# Fitting a minibinder to a charged and aromatic surface

This site poses a problem of mixed chemistry. Arginines and an aspartate lie near aromatic rings and loops with exposed backbone, so a binder must cover nonpolar surface while satisfying polar groups that give up water. The target is a carboxypeptidase regulatory-like domain-containing protein from Hyphomicrobiales, and the binder is a helical protein of 77 residues.

Target sequence: MRFSGVILACVFVSGCQSTSSTAPPVRFDAQAAQFIHEKGPHRIEGQALFITRDGTPHQLTGETVRLVPATSYAVARFRAFYRGRSSIPAMWIPSVDADRTYASYTRTTRARAGGVFSFDHVAPGTYFVTAQKIYTAKGSFTPEGATMYETVRVSPDQPAVAVTLVGREEGRF

Starting binder: SEEEREKMRKEIEKNLSLGEEYLAKGKYEEALQSFKKAVRLMRELRELPPSWWKRVMEGMKKLPKEYRNELISFIYP

Predicted structure:
Amino acid sequence: MRFSGVILACVFVSGCQSTSSTAPPVRFDAQAAQFIHEKGPHRIEGQALFITRDGTPHQLTGETVRLVPATSYAVARFRAFYRGRSSIPAMWIPSVDADRTYASYTRTTRARAGGVFSFDHVAPGTYFVTAQKIYTAKGSFTPEGATMYETVRVSPDQPAVAVTLVGREEGRF
Amino acid sequence: SEEEREKMRKEIEKNLSLGEEYLAKGKYEEALQSFKKAVRLMRELRELPPSWWKRVMEGMKKLPKEYRNELISFIYP
């Protein structure tokens, strides 16, 4: 993100909206997202981990994992957050406004020992699976960790699908 | 400029305090918008002091579900 413009360019660009106006151009459609609530016979299984700057892998044990129906709204939202990547270092996570009901059309679980997680009773469809670990090291005010996601397609023909989430604490984007 | 960065830090502190005051008064929409602004500014400044972040997280816990859900979605994908 560029900073120099804050002082000079936009005294009146609604001071406000321009720096945080990465809201998706698509309206949230609850009907399109409704399949997240359908009880299907499929399972998503996975593991979440993140790689620190020194290359050390860490499991996301205890962290929340979120299952999101990949509606046009969610696609636009994830594009705004991830900007073509599957992982964003915590320092570079943008602010993206969300429809107030968006989170009601998601499912969550917690990663268990090993960073392992699952979602049962999933209906066929395309989903995003996302997780994050955000923290500040002792003596620092710089956010560390990462947010990560992968796209998962649940086929009617397969009882289960596997996914691995890998976040990276890389430098700036 | 460093002067502009310091103004942003003061604005962050102000919005955290407003969010906490609004929570205490049960004005949840106002609290939500204050916390969102604080987070937005922290991200623009690329600073996440533990004390500020803790205040956001504590505020989130005190928000009713629908407001908490919006703040969660503002912070996380």

Every structure and outcome here comes from computation, with no binding measured. Each mutant is made from, and compared with, the template, meaning the best design so far. Mutations always refer to the binder.

## The binder's first two helices and C-terminal tail

In helix 2, Glu44 rests against target Thr19, while Leu45 has no steady partner. True or false: Glu44Pro/Leu45Met would cost the binder some predicted binding.

Prediction: True, and the loss is large. The mutant has no reliable docked position. Proline lacks a backbone NH and may disrupt the helix, although the two mutations are not tested separately.

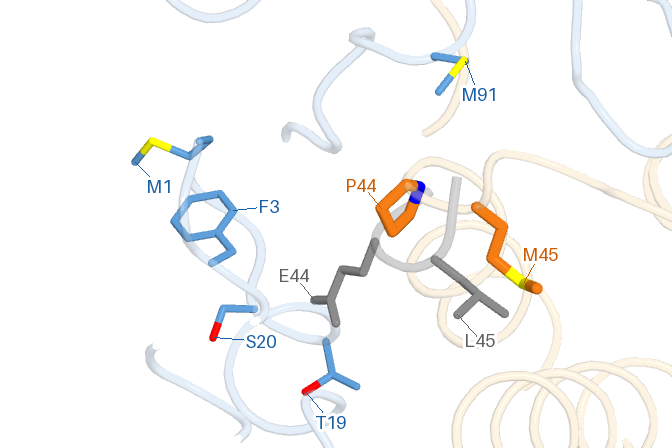
Glu44Pro/Leu45Met near target Thr19, Ser20 and Met91, with old side chains gray, new ones orange and target residues blue. In every panel, a dashed line is a polar contact in that particular model; the text counts only contacts that most of the models share.

Ser73 in helix 4 touches target Tyr102, and the terminal Pro77 sits against target Phe78, Phe81 and Tyr82. Both backbones hydrogen-bond to target Arg77, and the proline's also to target Tyr102. What is the modelled verdict on Ser73Trp/Pro77Tyr: tighter, looser or the same?

Prediction: Much looser. No dependable complex emerges. Two large rings may overcrowd this region, but either could be responsible.

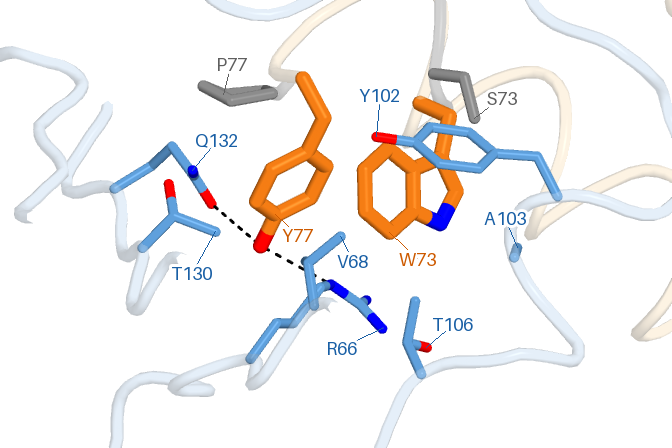
Ser73Trp/Pro77Tyr with target Arg66, Tyr102, Thr130 and Gln132.

Glu4, in helix 1, makes no lasting contact with the target. Is computed binding tighter or looser after Glu4Leu?

Prediction: Neither, really. Leucine finds no steady partner either, so its added hydrophobicity probably goes unused.

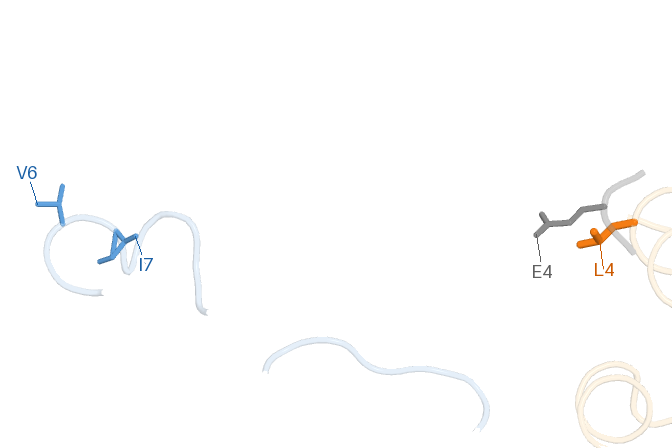
Glu4Leu with target Val6 and Ile7.

Arg43 in helix 2 lies against target Pro94 and hydrogen-bonds to that residue's backbone and to target Ser95. Is Arg43Gln a predicted upgrade over the template?

Prediction: No, it is a downgrade. The binder's placement becomes uncertain. Glutamine can donate hydrogen bonds, but may lack the reach or charge that suits arginine to this loop.

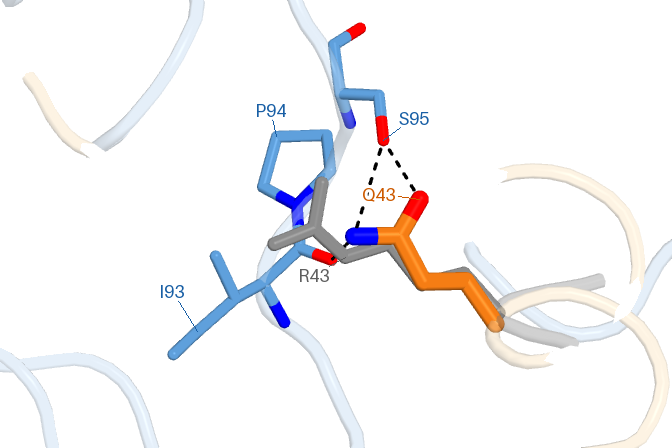
Arg43Gln beside target Ile93, Pro94 and Ser95.

In the tail, Tyr76 contacts target Gln132 and bonds through its backbone to target Arg77, while Pro77 occupies the aromatic patch. Is Tyr76Asp/Pro77Ser likely to harm binding?

Prediction: Yes, likely very harmful. The model cannot place this mutant with confidence. Two small polar side chains probably cover the site poorly, though their separate effects are unknown.

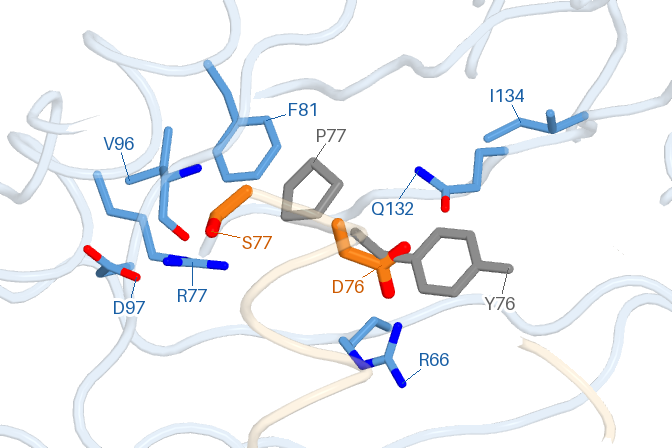
Tyr76Asp/Pro77Ser laid onto the template's pose, with target Arg77, Phe81 and Gln132.

## Along the binder's helices 2 and 4

In helix 4, Tyr67 only grazes target Arg100, and Ser73 touches target Tyr102 and bonds to target Arg77. True or false: Tyr67Phe/Ser73Phe would weaken modelled binding.

Prediction: False; binding is about the same. Phe67 remains marginal. Phe73 keeps the backbone bond and meets target Arg66, Tyr102 and Ala103. The binder's Phe74 gains a backbone bond with target Val96, while its Glu70 loses packing against target Arg100. A ring evidently fits at 73, with no net benefit in this pair.

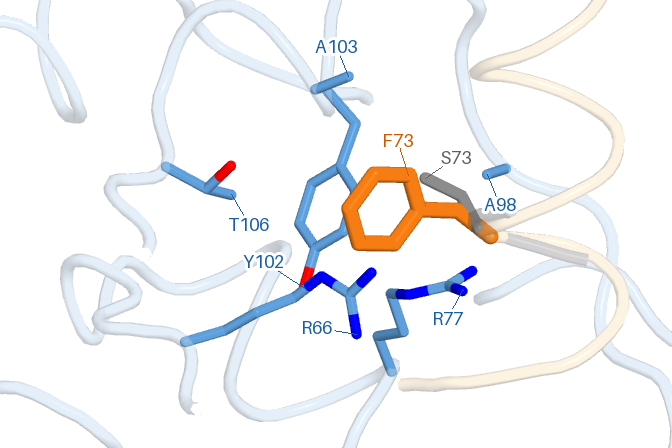
Ser73Phe among target Arg66, Arg77, Tyr102 and Ala103.

Glu44 contacts target Thr19, and Ile75 in helix 4 brushes target Phe81, Ile93 and Gln132. Does Glu44Gln/Ile75Met make predicted binding tighter, looser or the same?

Prediction: The same. Gln44 has no steady contact, and Met75 only skims the target. The binder's Phe74 gains a backbone bond to target Val96 as its Pro77 loses one to target Arg77. Neither mutated side chain seems to carry much of the interface.

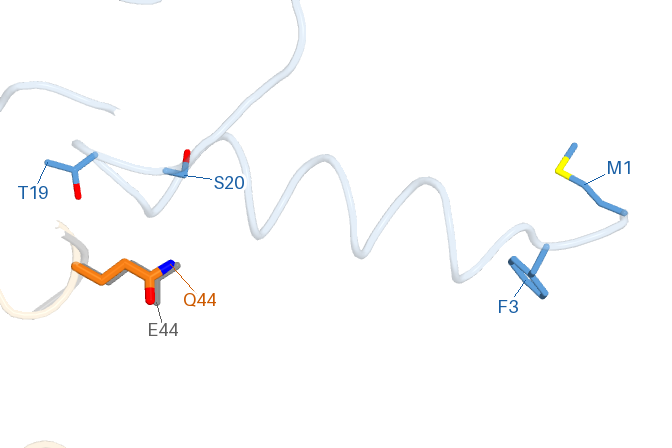
Glu44Gln near target Thr19 and Ser20.

Glu44Lys reverses the charge of the residue touching target Thr19. Is computed binding tighter or looser?

Prediction: Neither, really. Lysine makes no persistent contact. Since negative, neutral and positive residues all serve here, the earlier Glu44Pro/Leu45Met result more plausibly reflects a disturbed helix than a lost contact.

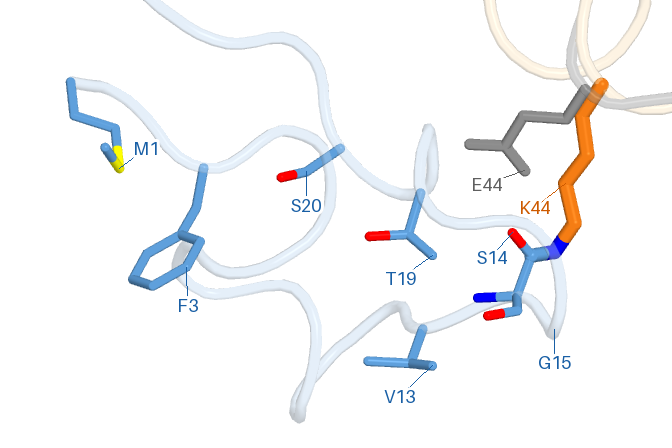
Glu44Lys near target Phe3, Thr19 and Ser20.

Ile72 in helix 4 sits at the edge of contact with target Arg66. Is Ile72Glu an upgrade in modelled binding?

Prediction: Yes, it is an upgrade, and Ile72Glu enters the template. The glutamate forms a salt bridge with target Arg66. A polar side chain probably suits this charged neighbourhood better than a hydrocarbon, though one mutant cannot separate polarity from charge.

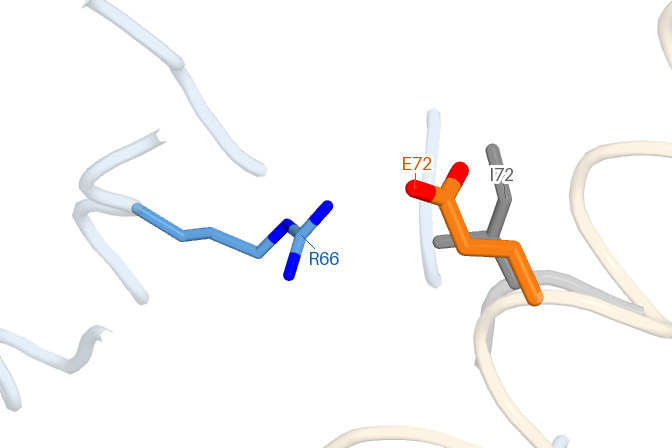
Ile72Glu beside target Arg66.

Val39 in helix 2 lightly touches target Ser95, while Glu70 in helix 4 lies against target Arg100 and forms a salt bridge with it. Is Val39Ser/Glu70Trp likely to harm binding?

Prediction: Yes, likely harmful. Trp70 still meets target Arg100 and hydrogen-bonds to the backbone of target Ala98, but the salt bridge is gone. Ser39 loses touch with the target, and the binder's Arg43 loses its bond to target Ser95. The missing charge pair is a plausible cause, though Val39Ser may contribute.

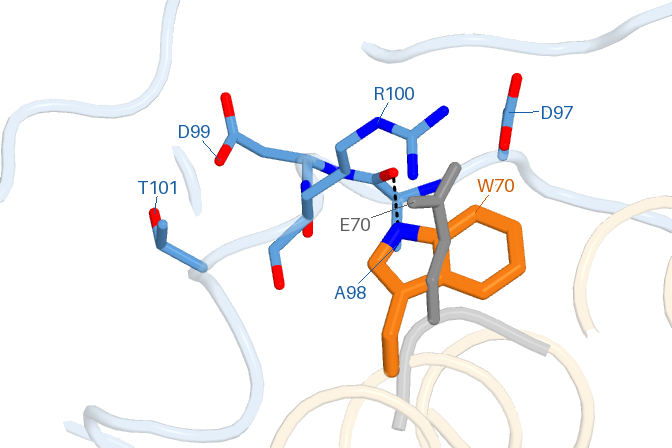
Val39Ser/Glu70Trp viewed at Trp70, with target Asp97, Ala98 and Arg100.

## Facing the target's loops

The binder's Arg43 now bonds to target Ser95 and to the backbones of target Ile93 and Pro94, packing against the latter two. Its Arg46, in the loop after helix 2, leans on target Trp92. True or false: Arg43His/Arg46Gln would cost predicted binding.

Prediction: True, a great deal is lost. His43 keeps only the bond to target Ser95, and Gln46 makes only glancing contacts. As Arg43Gln also suggests, shorter side chains seem unable to engage this loop fully. The share due to position 46 is unresolved.

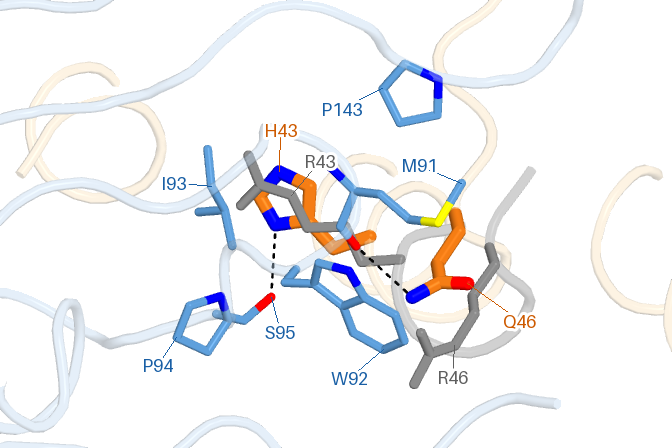
Arg43His/Arg46Gln along target Met91, Trp92, Ile93, Pro94 and Ser95.

In the same binder loop, Leu48 contacts target Pro143 and shares a backbone hydrogen bond with target Phe141, on which the binder's Pro49 rests. What is the computed verdict on Leu48Phe/Pro49Thr: tighter, looser or the same?

Prediction: Looser. Those contacts survive, and Phe48 adds a backbone bond to target Thr136, so the contacts do not explain the decline. Losing proline's rigidity or leucine's particular fit might.

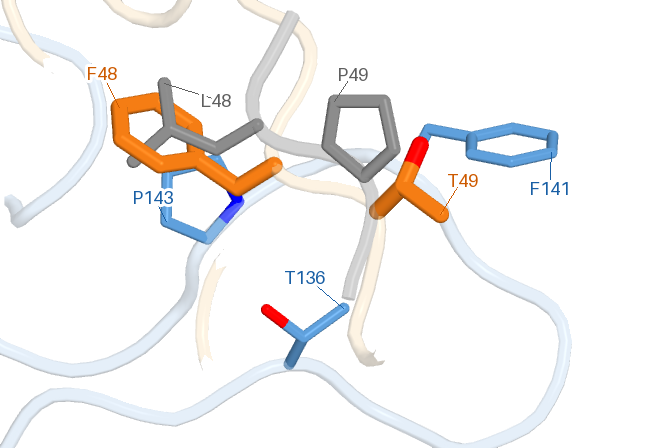
Leu48Phe/Pro49Thr with target Thr136, Phe141 and Pro143.

Ile12 in helix 1 has no steady target contact. Phe74 in helix 4 covers target Ser95, Val96 and Asp97, with a backbone bond to the valine. Is modelled binding tighter or looser after Ile12Val/Phe74Gln?

Prediction: Tighter, and both mutations join the template. Val12 still has no partner, while Gln74 trades the ring's contacts for a hydrogen bond to target Asp97. The binder's Ile75 gains a backbone bond to target Gln132, and its Arg40 and Arg43 settle against target Ser95, although Arg43's bond there and some packing elsewhere disappear. An amide may suit this polar stretch better than a ring, but an indirect effect of Val12 cannot be excluded.

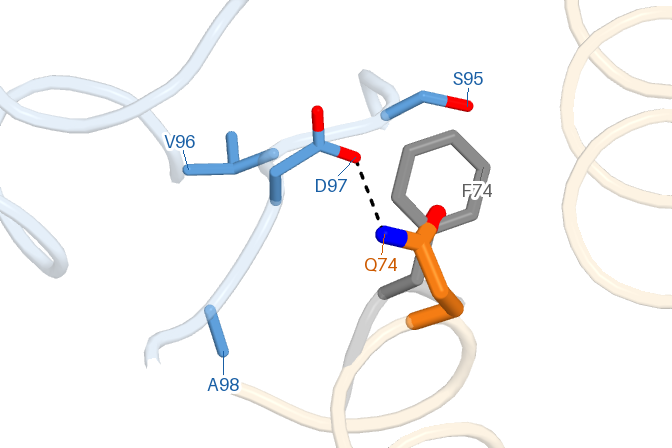
Phe74Gln beside target Ser95, Val96 and Asp97.

Leu48 still touches target Pro143 and bonds to the backbone of target Phe141. Is Leu48Ala a predicted upgrade over the template?

Prediction: No, it is a downgrade. Alanine keeps both contacts and adds a backbone bond to target Thr136, but the binder's Gln74 loses its bond to target Asp97. Leucine's size and shape may help seat the whole binder, since neither replacement tried here fares well.

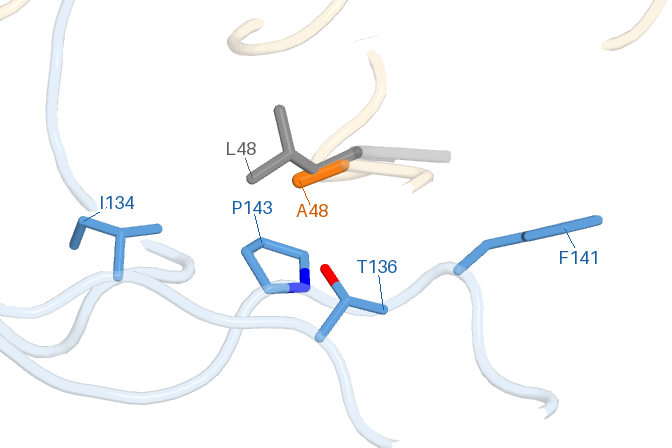
Leu48Ala with target Ile134, Thr136, Phe141 and Pro143.

## The binder's helix 4 and its tip

Glu66 in helix 4 just reaches target Arg100, and Asn69 rests on target Ala103. Is Glu66Asp/Asn69Gly likely to harm binding?

Prediction: No, likely beneficial, and both mutations pass into the template. Asp66 packs against target Arg100, while Gly69 retains only faint contact with target Ala103. Smaller residues may let the helix sit more comfortably, but the contacts explain little and neither mutation is isolated.

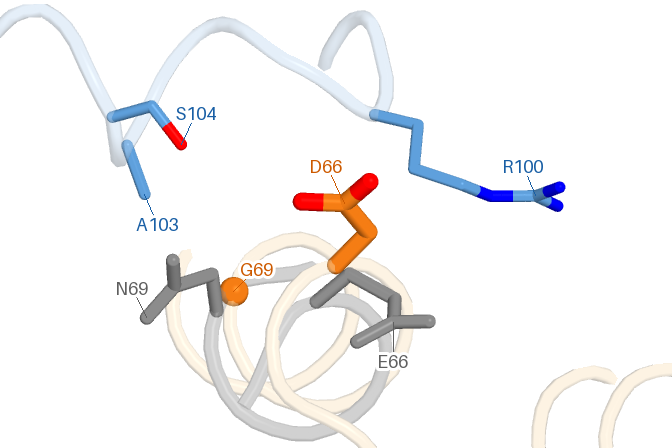
Glu66Asp/Asn69Gly opposite target Arg100, Ala103 and Ser104.

The binder's Pro77 nestles against target Phe78, Phe81 and Tyr82, its backbone bonded to target Arg77 and Tyr102. True or false: Pro77Ile would reduce computed binding.

Prediction: True, binding is reduced. Isoleucine keeps these contacts and adds packing against target Arg77 and Thr130, yet the binder's Gln74 loses its bond to target Asp97. Every mutant lacking this proline falls behind, which suggests that its compact, rigid ring matters more than extra contact.

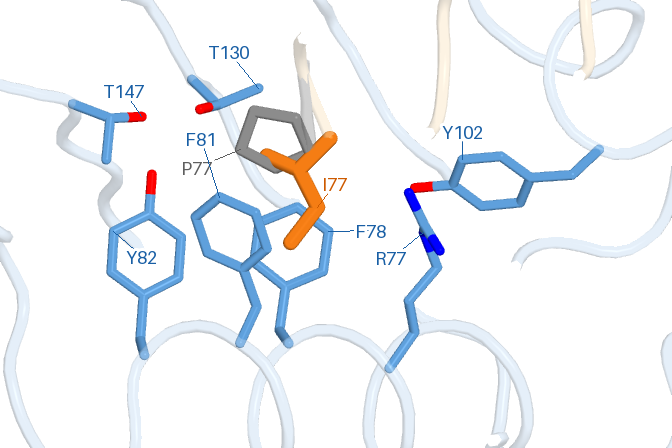
Pro77Ile among target Arg77, Phe78, Phe81, Tyr82 and Tyr102.

The binder's Glu72 forms a salt bridge with target Arg66. What is the modelled verdict on Glu72Gln: tighter, looser or the same?

Prediction: About the same, so the template keeps glutamate. Gln72 loses the bridge and only brushes the arginine. The earlier gain may therefore owe more to replacing isoleucine with a polar residue than to the charge pair itself.

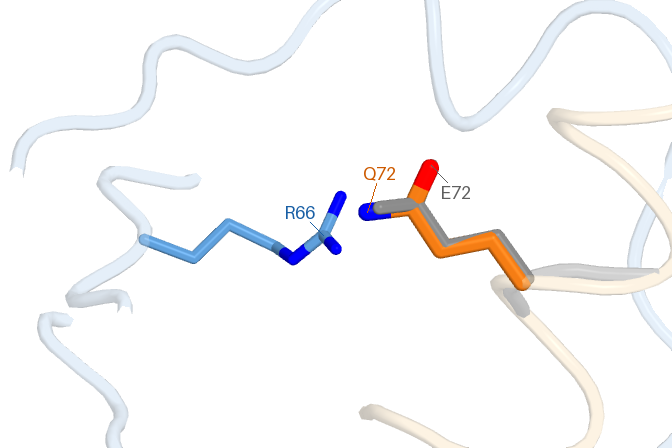
Glu72Gln beside target Arg66.

## The whole interface

The best design carries Ile12Val/Glu66Asp/Asn69Gly/Ile72Glu/Phe74Gln. It is predicted to bind far better than the starting binder, with a confidently modelled interface.

Final binder: SEEEREKMRKEVEKNLSLGEEYLAKGKYEEALQSFKKAVRLMRELRELPPSWWKRVMEGMKKLPKDYRGELESQIYP

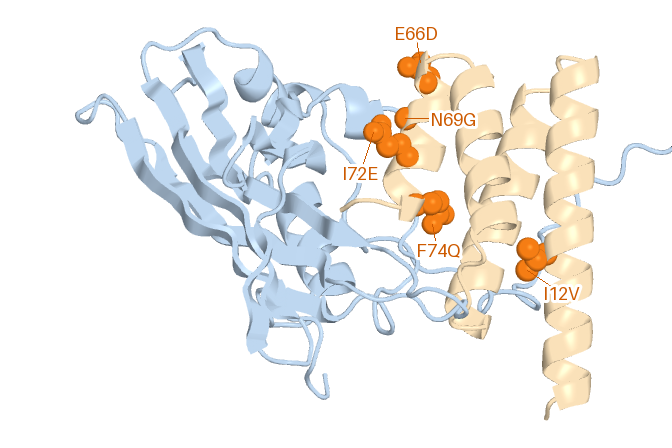
The final complex, with the target pale blue, the binder pale orange and side chains that differ from the start as orange spheres.

The predictions favor a binder ending in Tyr76 and Pro77, with the proline against the target's aromatic patch and both backbones bonded to target Arg77. They favor a long, positive Arg43 along target Ile93 and Pro94, and a medium-sized hydrophobic Leu48 by target Pro143. The binder's Arg46 and Pro49 are worth retaining, though they are changed only in pairs.

Around the target's charges, the predictions favor polar partners: Glu or Gln at binder position 72 for target Arg66 and, on evidence from paired mutations, Gln74 for target Asp97 and Glu70 for target Arg100. Small residues at 66 and 69 are favored together. The binder's Glu29 and Lys36 form salt bridges with target Arg100 and Asp97 respectively, but remain untested.

Binder positions 4 and 44 appear tolerant, although proline within helix 2 looks risky. The predictions weigh against shortening the binder's Arg43, replacing its Leu48 or terminal proline, and adding bulk merely to gain contacts.